User: The target is an LTXXQ motif family protein from Flavobacteriaceae. Where does this nanobody sit on it?

Target: MKQTILILITALISTVGFSQNRDDHHEKIKTLKVAYITEKLNLTQTEAQKFWPIYNTFEDSYDALRDASSAKRKNIDVDNLTENEAKILINEMRELSNKRHQLFQKYMTDLLTVLPAKKVVLLKKVEDDFKRKMFEEYKNRHKKSKKTP

Starting nanobody: QVQLVESGGGLVQAGGSLRLSCAASGRTSSIKLMGWYRQAPGKQRELVAAIADDGDTGYGDFVKGRFTISRGNAKNTVYLQMNSLSVEDTAVYYCAAVASVPYPGDPGRTYLYIYWGQGTQVTVSS

The predicted pose of the binder on its target:
């Protein structure tokens, strides 16, 4: 079984979460993903140079939509909505869905201008493999903390 | 905007050692990760070692403790100390840097990009 390089986060991840340096950890994980995907997708130098702006633009835009949606949901008292407030929420949900669809369509279109379709399909598998490896690494580092509450 | 220059490759007998160097120039403050890839003829390019700007390191499983990546005092140079070399280590070794660069026309937003050196040949004879 071929294994990949993972850069271990040695700053001892806080067991209460990543509240103080979450942006630094998130950036580090994104950085590790660049190295991993470049290897596992066998990107040529030219492919990598054109791929990464497209990939990061999509991820940043998708994350921004998700974060904005989550912040709005956190402030909603569903049990006490008026009918008009509910209609506004439904329209916002529909708008979000449309924005996500448009982002994905552009993303797929842009990827196919720089990668063979086989590599675009493989990208999903490679992303899932990376997430699994990072999640397993996170769980292993935090198993001891969880056993000693 | 980042240039990488490798040195230290060459011919070595099995069991021997080599030390590769990579000097970065240009917008080096944007670099988040430096590392080494290798590619043997007919094979896929594989990640050998990487070092983050906070000093964390990682290695490919095939390294098995034989190689060590380190960063120079100025942090613009990385080294790969390769010990206990075998014929399977014969490859072109590429320095790489993952850096944060601004989007064209939107300098308030950045994306991660990878730069490559030209590569240095390592040949291990039996």
């Amino acid at each position: 079984m071929k294994q990949t390089i993972l850069i271990l986060i040695t700053a001892l991840i806080s067991t209460v979460g990543f509240s103080q340096n979450r942006d630094d950890h998130h950036e580090k994980i994104k950085t590790l993903k660049v190295a991993y995907i470049t290897e596992k997708l066998n990107l040529t130098q030219t492919e990598a140079q054109k791929f990464w702006p497209i990939y990061n633009t999509f991820e940043d835009s998708y994350d921004a939509l998700r974060d904005a949606s989550s912040a709005k949901r956190k402030n909603i008292d569903v049990d006490n909505l008026t009918e008009n407030e509910a209609k506004i929420l439904i329209n916002e949900m529909r708008e979000l869905s449309n924005k996500r669809h448009q982002l994905f369509q552009k993303y797929m279109t842009d990827l196919l201008t720089v990668l063979p379709a086989k590599k675009v399909v493989l990208l999903k598998k490679v992303e899932d493999d990376f997430k699994r490896k990072m999640f397993e690494e996170y769980k292993n580092r935090h198993k001891k903390s969880k056993k000693t509450p | 905007q980042v240039q990488l220059v490798e040195s230290g490759g060459g011919l070595v007998q099995a069991g021997g050692s080599l030390r590769l160097s990579c000097a970065a120039s240009g917008r080096t403050s944007s670099i988040k990760l430096m590392g080494w890839y290798r590619q043997a003829p007919g094979k896929q390019r594989e990640l050998v070692a990487a070092i983050a700007d906070d000093g964390d390191t990682g290695y490919g499983d095939f390294v098995k403790g034989r190689f060590t990546i380190s960063r120079g005092n100025a942090k613009n140079t990385v080294y790969l100390q390769m010990n206990s070399l075998s014929v399977e280590d014969t490859a072109v070794y590429y320095c790489a840097a993952v850096a944060s660069v601004p989007y064209p026309g939107d300098p308030g937003r950045t994306y991660l990009y990878i730069y490559w050196g030209q590569g240095t040949q390592v040949t291990v004879s039996s």

Advisor: The site is mostly helical, running from about Glu27 to Asp60 of the target, with a contribution from its N-terminal segment. All structures and binding outcomes here are computed, not measured. Numbering is sequential along each chain and follows no antibody scheme. Each variant is compared with its parent, the best design so far.

User: Is Arg109→Leu in CDR3 deleterious to binding?

Advisor: Yes, it is predicted to be deleterious. Arg109 only grazes target Asp60, and the leucine variant cannot be placed reliably. A positive charge near that carboxylate may matter more than the light contact suggests.

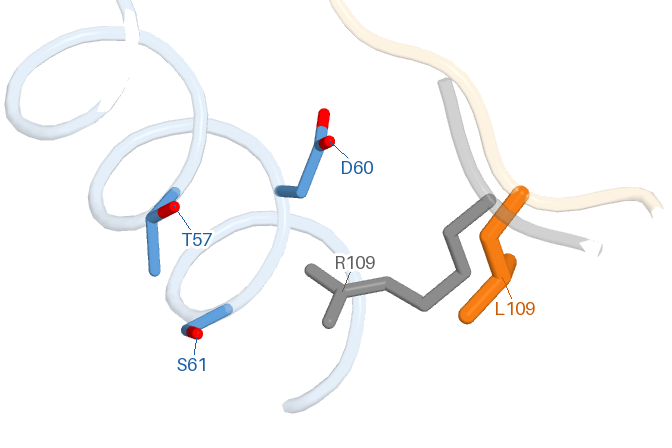
Arg109→Leu, with the old side chain in gray, the new one in orange, and target Thr57, Asp60 and Ser61 in blue. Each close-up shows one of several predicted models, with close polar atoms joined by dashes; some don't hold up in repeat predictions, and the text doesn't count them.

User: Is the CDR3 variant Tyr113→Phe predicted to bind more strongly?

Advisor: No, it appears comparable, so tyrosine stays. Both rings rest against target Gln49 and Pro53, which suggests the hydroxyl is dispensable. Phenylalanine also reaches target Trp52, and contacts appear elsewhere with target Leu8 and Thr15, without a net benefit.

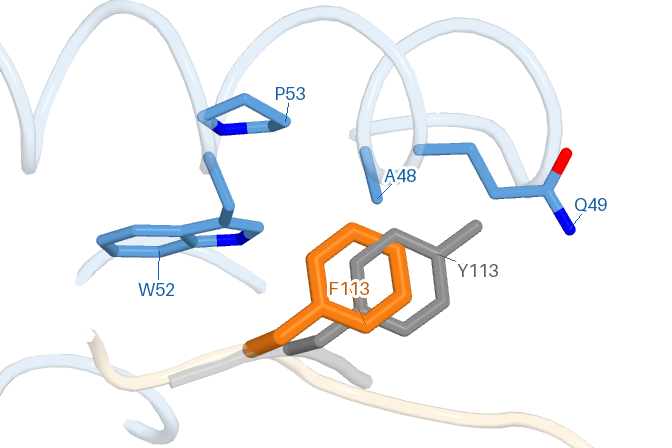
Tyr113→Phe beside target Ala48, Gln49, Trp52 and Pro53.

User: Does Tyr103→Ala in CDR3 compromise binding relative to the parent?

Advisor: No, it is predicted to match the parent, which stays. Tyr103 lies against target Thr57 and hydrogen-bonds to its side chain and backbone, whereas alanine makes no lasting contact. Binder Tyr111 picks up a hydrogen bond to the same threonine, which may compensate.

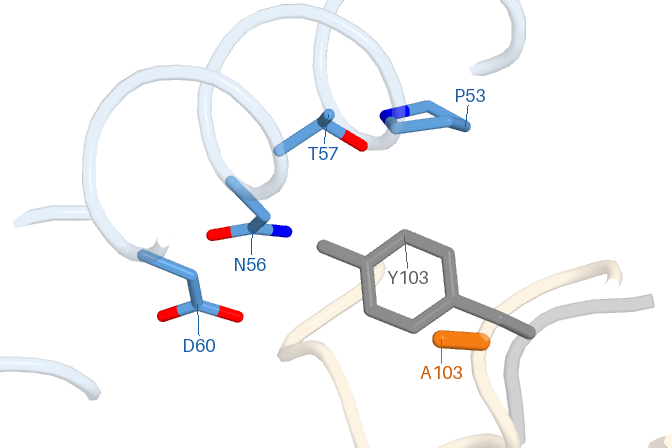
Tyr103→Ala with target Pro53, Asn56, Thr57 and Asp60.

User: Is the CDR2 variant Tyr59→Leu a weaker or stronger partner?

Advisor: Neither, by the prediction, and it is not kept. Tyrosine brushes target Thr4, Ile5 and Leu6, while leucine brushes Thr4, Ile7 and Leu8. Such loose contact probably gives either side chain little to contribute.

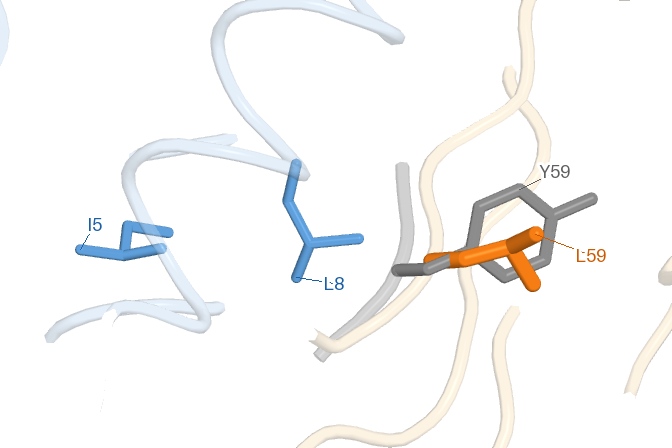
Tyr59→Leu near target Ile5 and Leu8.

User: Does Thr57→Leu, in the nanobody's CDR2, make a stronger binder?

Advisor: No, it is expected to bind about as well, so the parent stands. The threonine skims target Ile7 and Leu8, and leucine skims only Ile7. The added hydrophobic surface seems to find nowhere to bury itself.

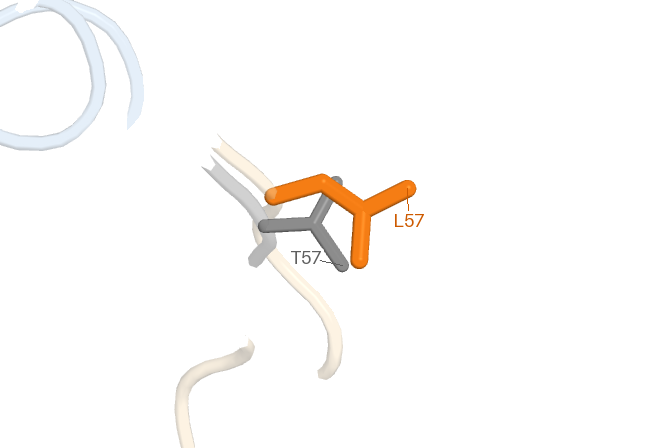
Binder Thr57→Leu, with no target residue close enough to be drawn.

User: After Asp56→Ile in CDR2, how well does the nanobody bind?

Advisor: Less well than before, the prediction suggests. Asp56 lies against target Lys28 and forms a salt bridge with it. Isoleucine cannot pair with that charge, a likely cause of the decline, though the variant's placement is too uncertain to show new contacts.

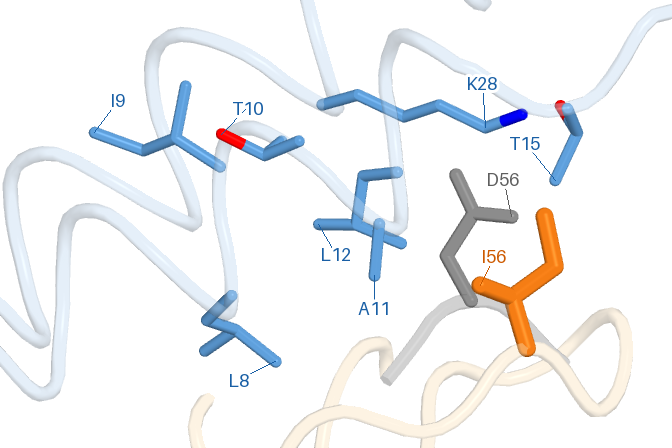
Asp56→Ile with target residues including Leu8, Leu12, Thr15 and Lys28.

User: Is Tyr103→His deleterious to binding?

Advisor: No, it is modelled as neutral, and tyrosine stays. Histidine gives up the hydrogen bonds to target Thr57 and retains only a glancing contact. Together with the alanine variant, this implies that those bonds add little overall.

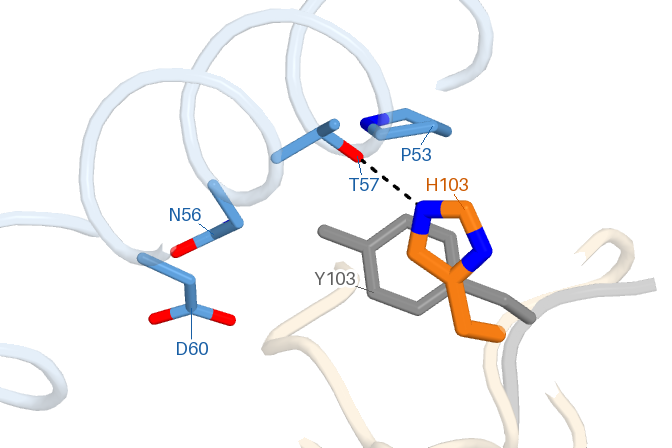
Tyr103→His with target Pro53, Asn56, Thr57 and Asp60.

User: Is the CDR3 variant Leu112→Thr predicted to bind more strongly?

Advisor: No, it is predicted to bind far more weakly. Leu112 nestles against target Lys30, Thr31 and Val34, while its backbone hydrogen-bonds to target Asn56. With threonine, no dependable arrangement emerges. A shorter, more polar side chain probably cannot cover that patch.

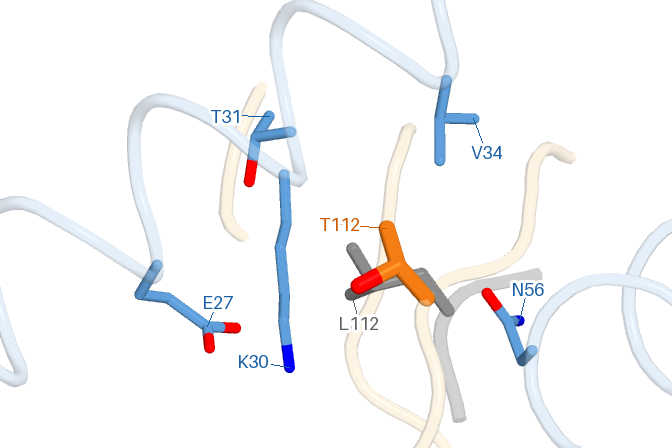
Leu112→Thr among target Lys30, Thr31, Val34 and Asn56.

User: Does Val98→Ile in CDR3 compromise binding?

Advisor: No, it is a predicted improvement and becomes the parent. Valine contacts target Thr31 and Val34, and isoleucine keeps both while reaching Ala35. Its extra carbon plausibly fills space against the helix while preserving the branched shape. Binder Tyr37 also gains contact with target Glu39.

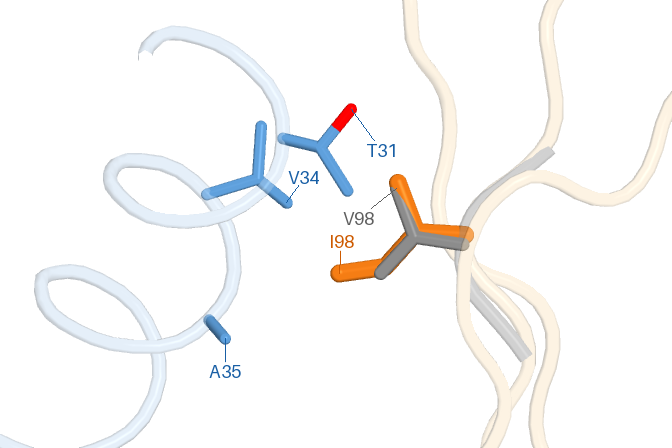
Val98→Ile against target Thr31, Val34 and Ala35.

User: Is the Leu112→Asp variant a weaker or stronger partner?

Advisor: Far weaker, according to the prediction. Leucine covers target Lys30, Thr31 and Val34, but the aspartate variant has no trustworthy bound structure. Burying a charge there would be costly, even beside a lysine. As with threonine, losing hydrophobic bulk is the likely problem.

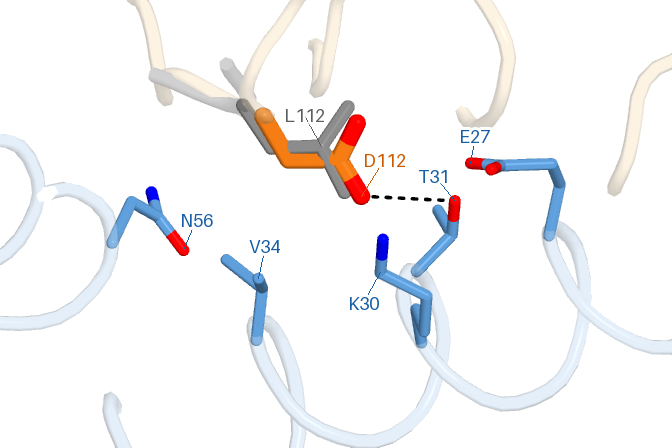
Leu112→Asp among target Glu27, Lys30, Thr31 and Val34.

User: Is the Tyr113→Asn variant a stronger binder?

Advisor: Yes, it is computed to be stronger, and it becomes the parent, retaining Ile98. Tyrosine rests on target Gln49 and Pro53, whereas asparagine sits against Gln49 and Trp52 and hydrogen-bonds to the Gln49 backbone. The backbone of binder Ile114 also gains a hydrogen bond to Gln49, and binder Tyr111 and Tyr115 meet Trp52 and Gln49, respectively. The small amide may let the loop settle more snugly, outweighing the lost bond between binder Leu112 and target Asn56.

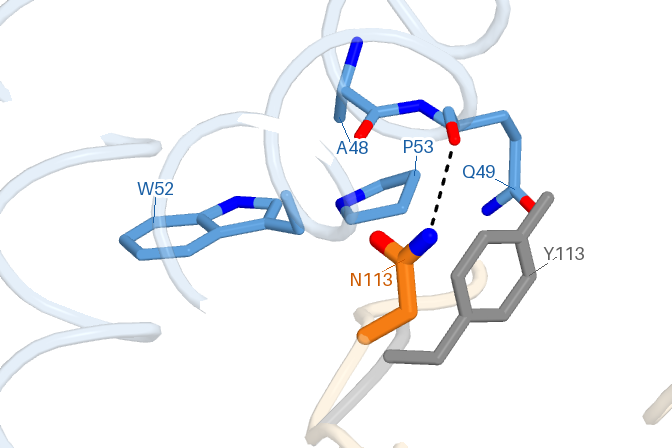
Tyr113→Asn beside target Ala48, Gln49, Trp52 and Pro53.

User: After Asn113→Ile, how well does the nanobody bind?

Advisor: Far less well than before, by the prediction. Isoleucine cannot make asparagine's hydrogen bond and only grazes target Gln49 and Pro53. Binder Ile114 loses its bond to Gln49, binder Tyr111 leaves target Trp52, and binder Tyr103 loses its bond to the target Thr57 backbone. Asparagine thus seems to help position much of the loop.

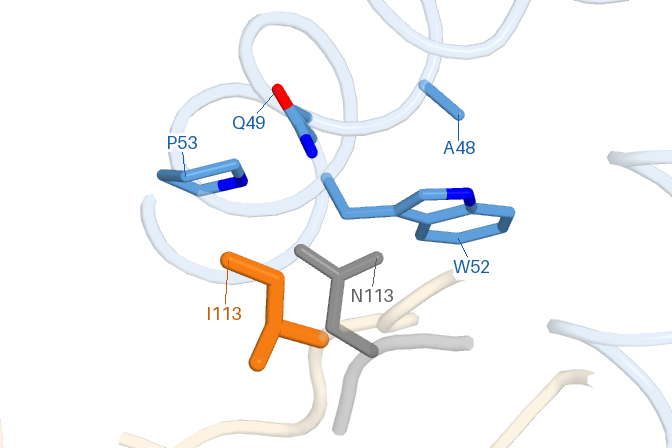
Asn113→Ile beside target Ala48, Gln49, Trp52 and Pro53.

User: Is Ala52→Leu in CDR2 deleterious to binding?

Advisor: No, it is predicted to be advantageous, and Leu52 joins Ile98 and Asn113 in the parent. Alanine scarcely reaches target Leu12, while leucine presses against target Leu8 and Lys28. It probably fills a gap between them, since the long hydrocarbon stem of a lysine can serve as a packing surface.

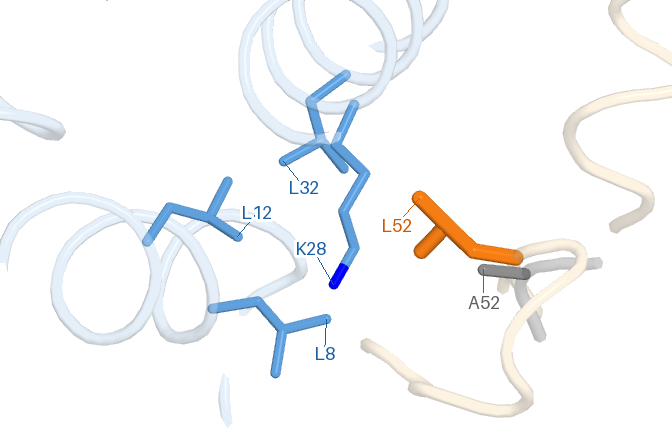
Ala52→Leu among target Leu8, Leu12, Lys28 and Leu32.

User: Is the CDR1 variant Leu33→Val predicted to bind more strongly?

Advisor: No, its predicted binding is weaker. Both side chains contact target Thr31, so the local contacts do not explain the loss. Elsewhere, binder Leu47 trades target Ile5 for Leu8, and contacts form with target Gln3 and Thr44, perhaps reflecting a shifted fit.

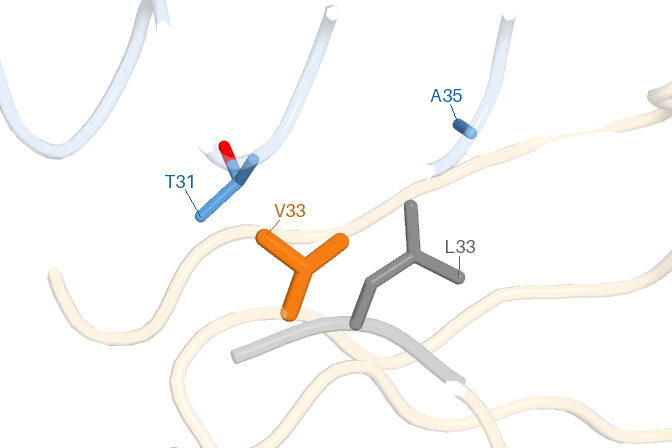
Leu33→Val next to target Thr31 and Ala35.

User: Does Tyr111→Thr in CDR3 compromise binding relative to the parent?

Advisor: No, the two are modelled as about equal, and tyrosine stays. Its ring spreads over target Trp52, Pro53 and Asn56, whereas threonine makes a hydrogen bond to Asn56. That bond may offset the lost packing.

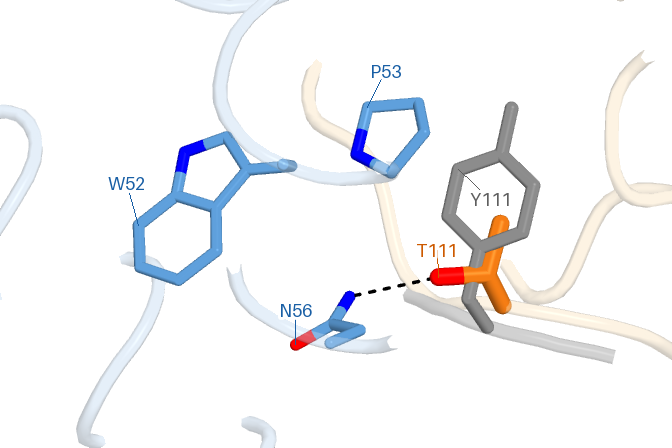
Tyr111→Thr with target Trp52, Pro53 and Asn56.

User: Is the nanobody a weaker or stronger partner with its Thr57→Ser change?

Advisor: Apparently neither in the prediction, so the parent stands. Threonine lightly touches target Leu8, and serine has no persistent contact. Like the leucine variant, this points to a peripheral position.

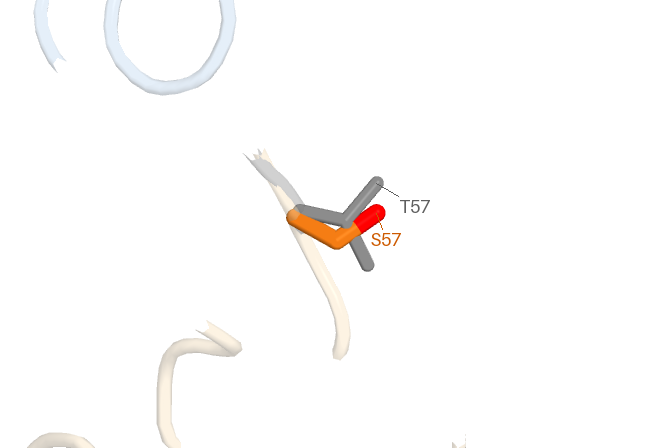
Binder Thr57→Ser, with the old binder laid onto the new pose and no target residue near enough to draw.

User: Does Tyr59→Leu make a stronger binder on the current parent?

Advisor: No, it is again expected to bind about as well and is not kept. Faint contacts with target Gln3, Thr4 and Ile5 give way to a faint one with Ile7. The accumulated changes seem to leave this position unimportant.

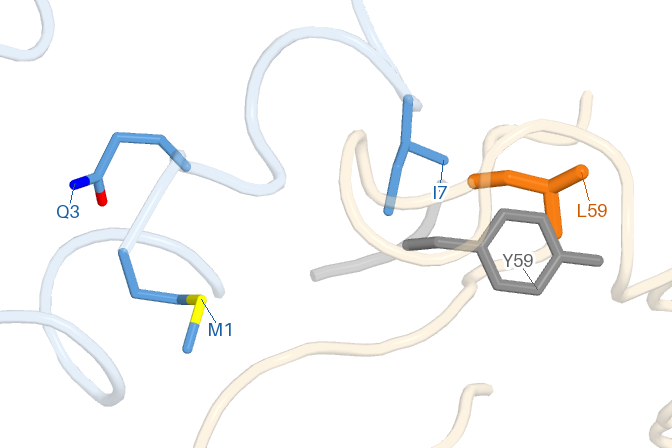
Tyr59→Leu near target Met1, Gln3 and Ile7.

User: After Gly58→Leu in CDR2, how well does the nanobody bind?

Advisor: About as well as before, the prediction suggests, so glycine stays. Glycine skirts target Gln3, Thr4 and Ile5, and leucine only just reaches Ile5 and Leu32. Binder Leu47 loses its contact with Ile5. There seems to be room for bulk, but no snug fit.

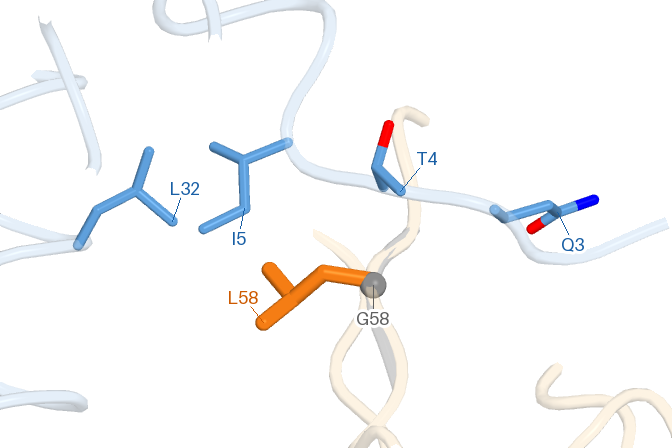
Gly58→Leu near target Gln3, Thr4, Ile5 and Leu32.

User: Which design is best overall?

Advisor: The one combining Ala52→Leu, Val98→Ile and Tyr113→Asn. It is predicted to bind far better than the start, and its interface is modelled with confidence.

Its sequence is: QVQLVESGGGLVQAGGSLRLSCAASGRTSSIKLMGWYRQAPGKQRELVAAILDDGDTGYGDFVKGRFTISRGNAKNTVYLQMNSLSVEDTAVYYCAAIASVPYPGDPGRTYLNIYWGQGTQVTVSS

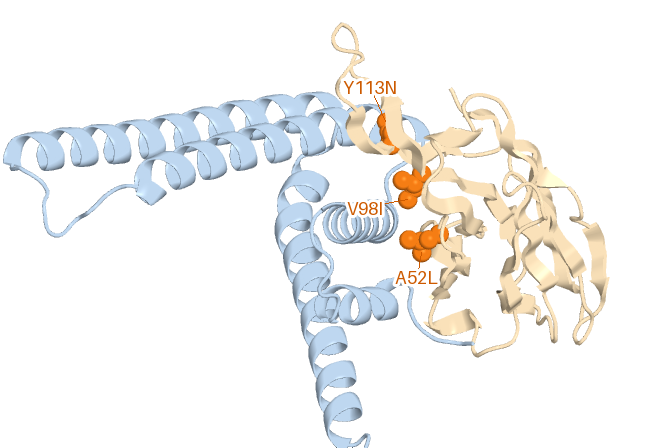
The whole final complex, with the target in pale blue, the binder in pale orange, and the side chains that differ from the start as orange spheres.

User: What does this target want from a binder?

Advisor: The predictions favor hydrophobic side chains of sufficient reach along the target helix from Lys28 to Ala35. Binder Leu112 covers target Lys30, Thr31 and Val34, binder Ile98 extends the coverage to Ala35, and binder Leu33 rests on Thr31. Binder Leu52 spans target Leu8 and Lys28. Shorter residues fare worse at all these positions.

Around that patch, they favor well-placed polar groups. A small amide at binder position 113 bonds to the target Gln49 backbone. Binder Asp56 pairs with target Lys28, and in the final complex binder Arg109 pairs with target Asp60. The nanobody's framework also contacts the target through residues such as Tyr37, Leu47 and Trp116, though no variant tests them.

The predictions argue most strongly against a small polar or acidic residue at binder position 112 and against isoleucine at 113. They also disfavor replacing the charges at binder positions 56 and 109 with hydrophobic side chains. Binder positions 57, 58, 59, 103 and 111 tolerate the changes tried but gain nothing from them, so added bulk appears useful only where it meets the target closely.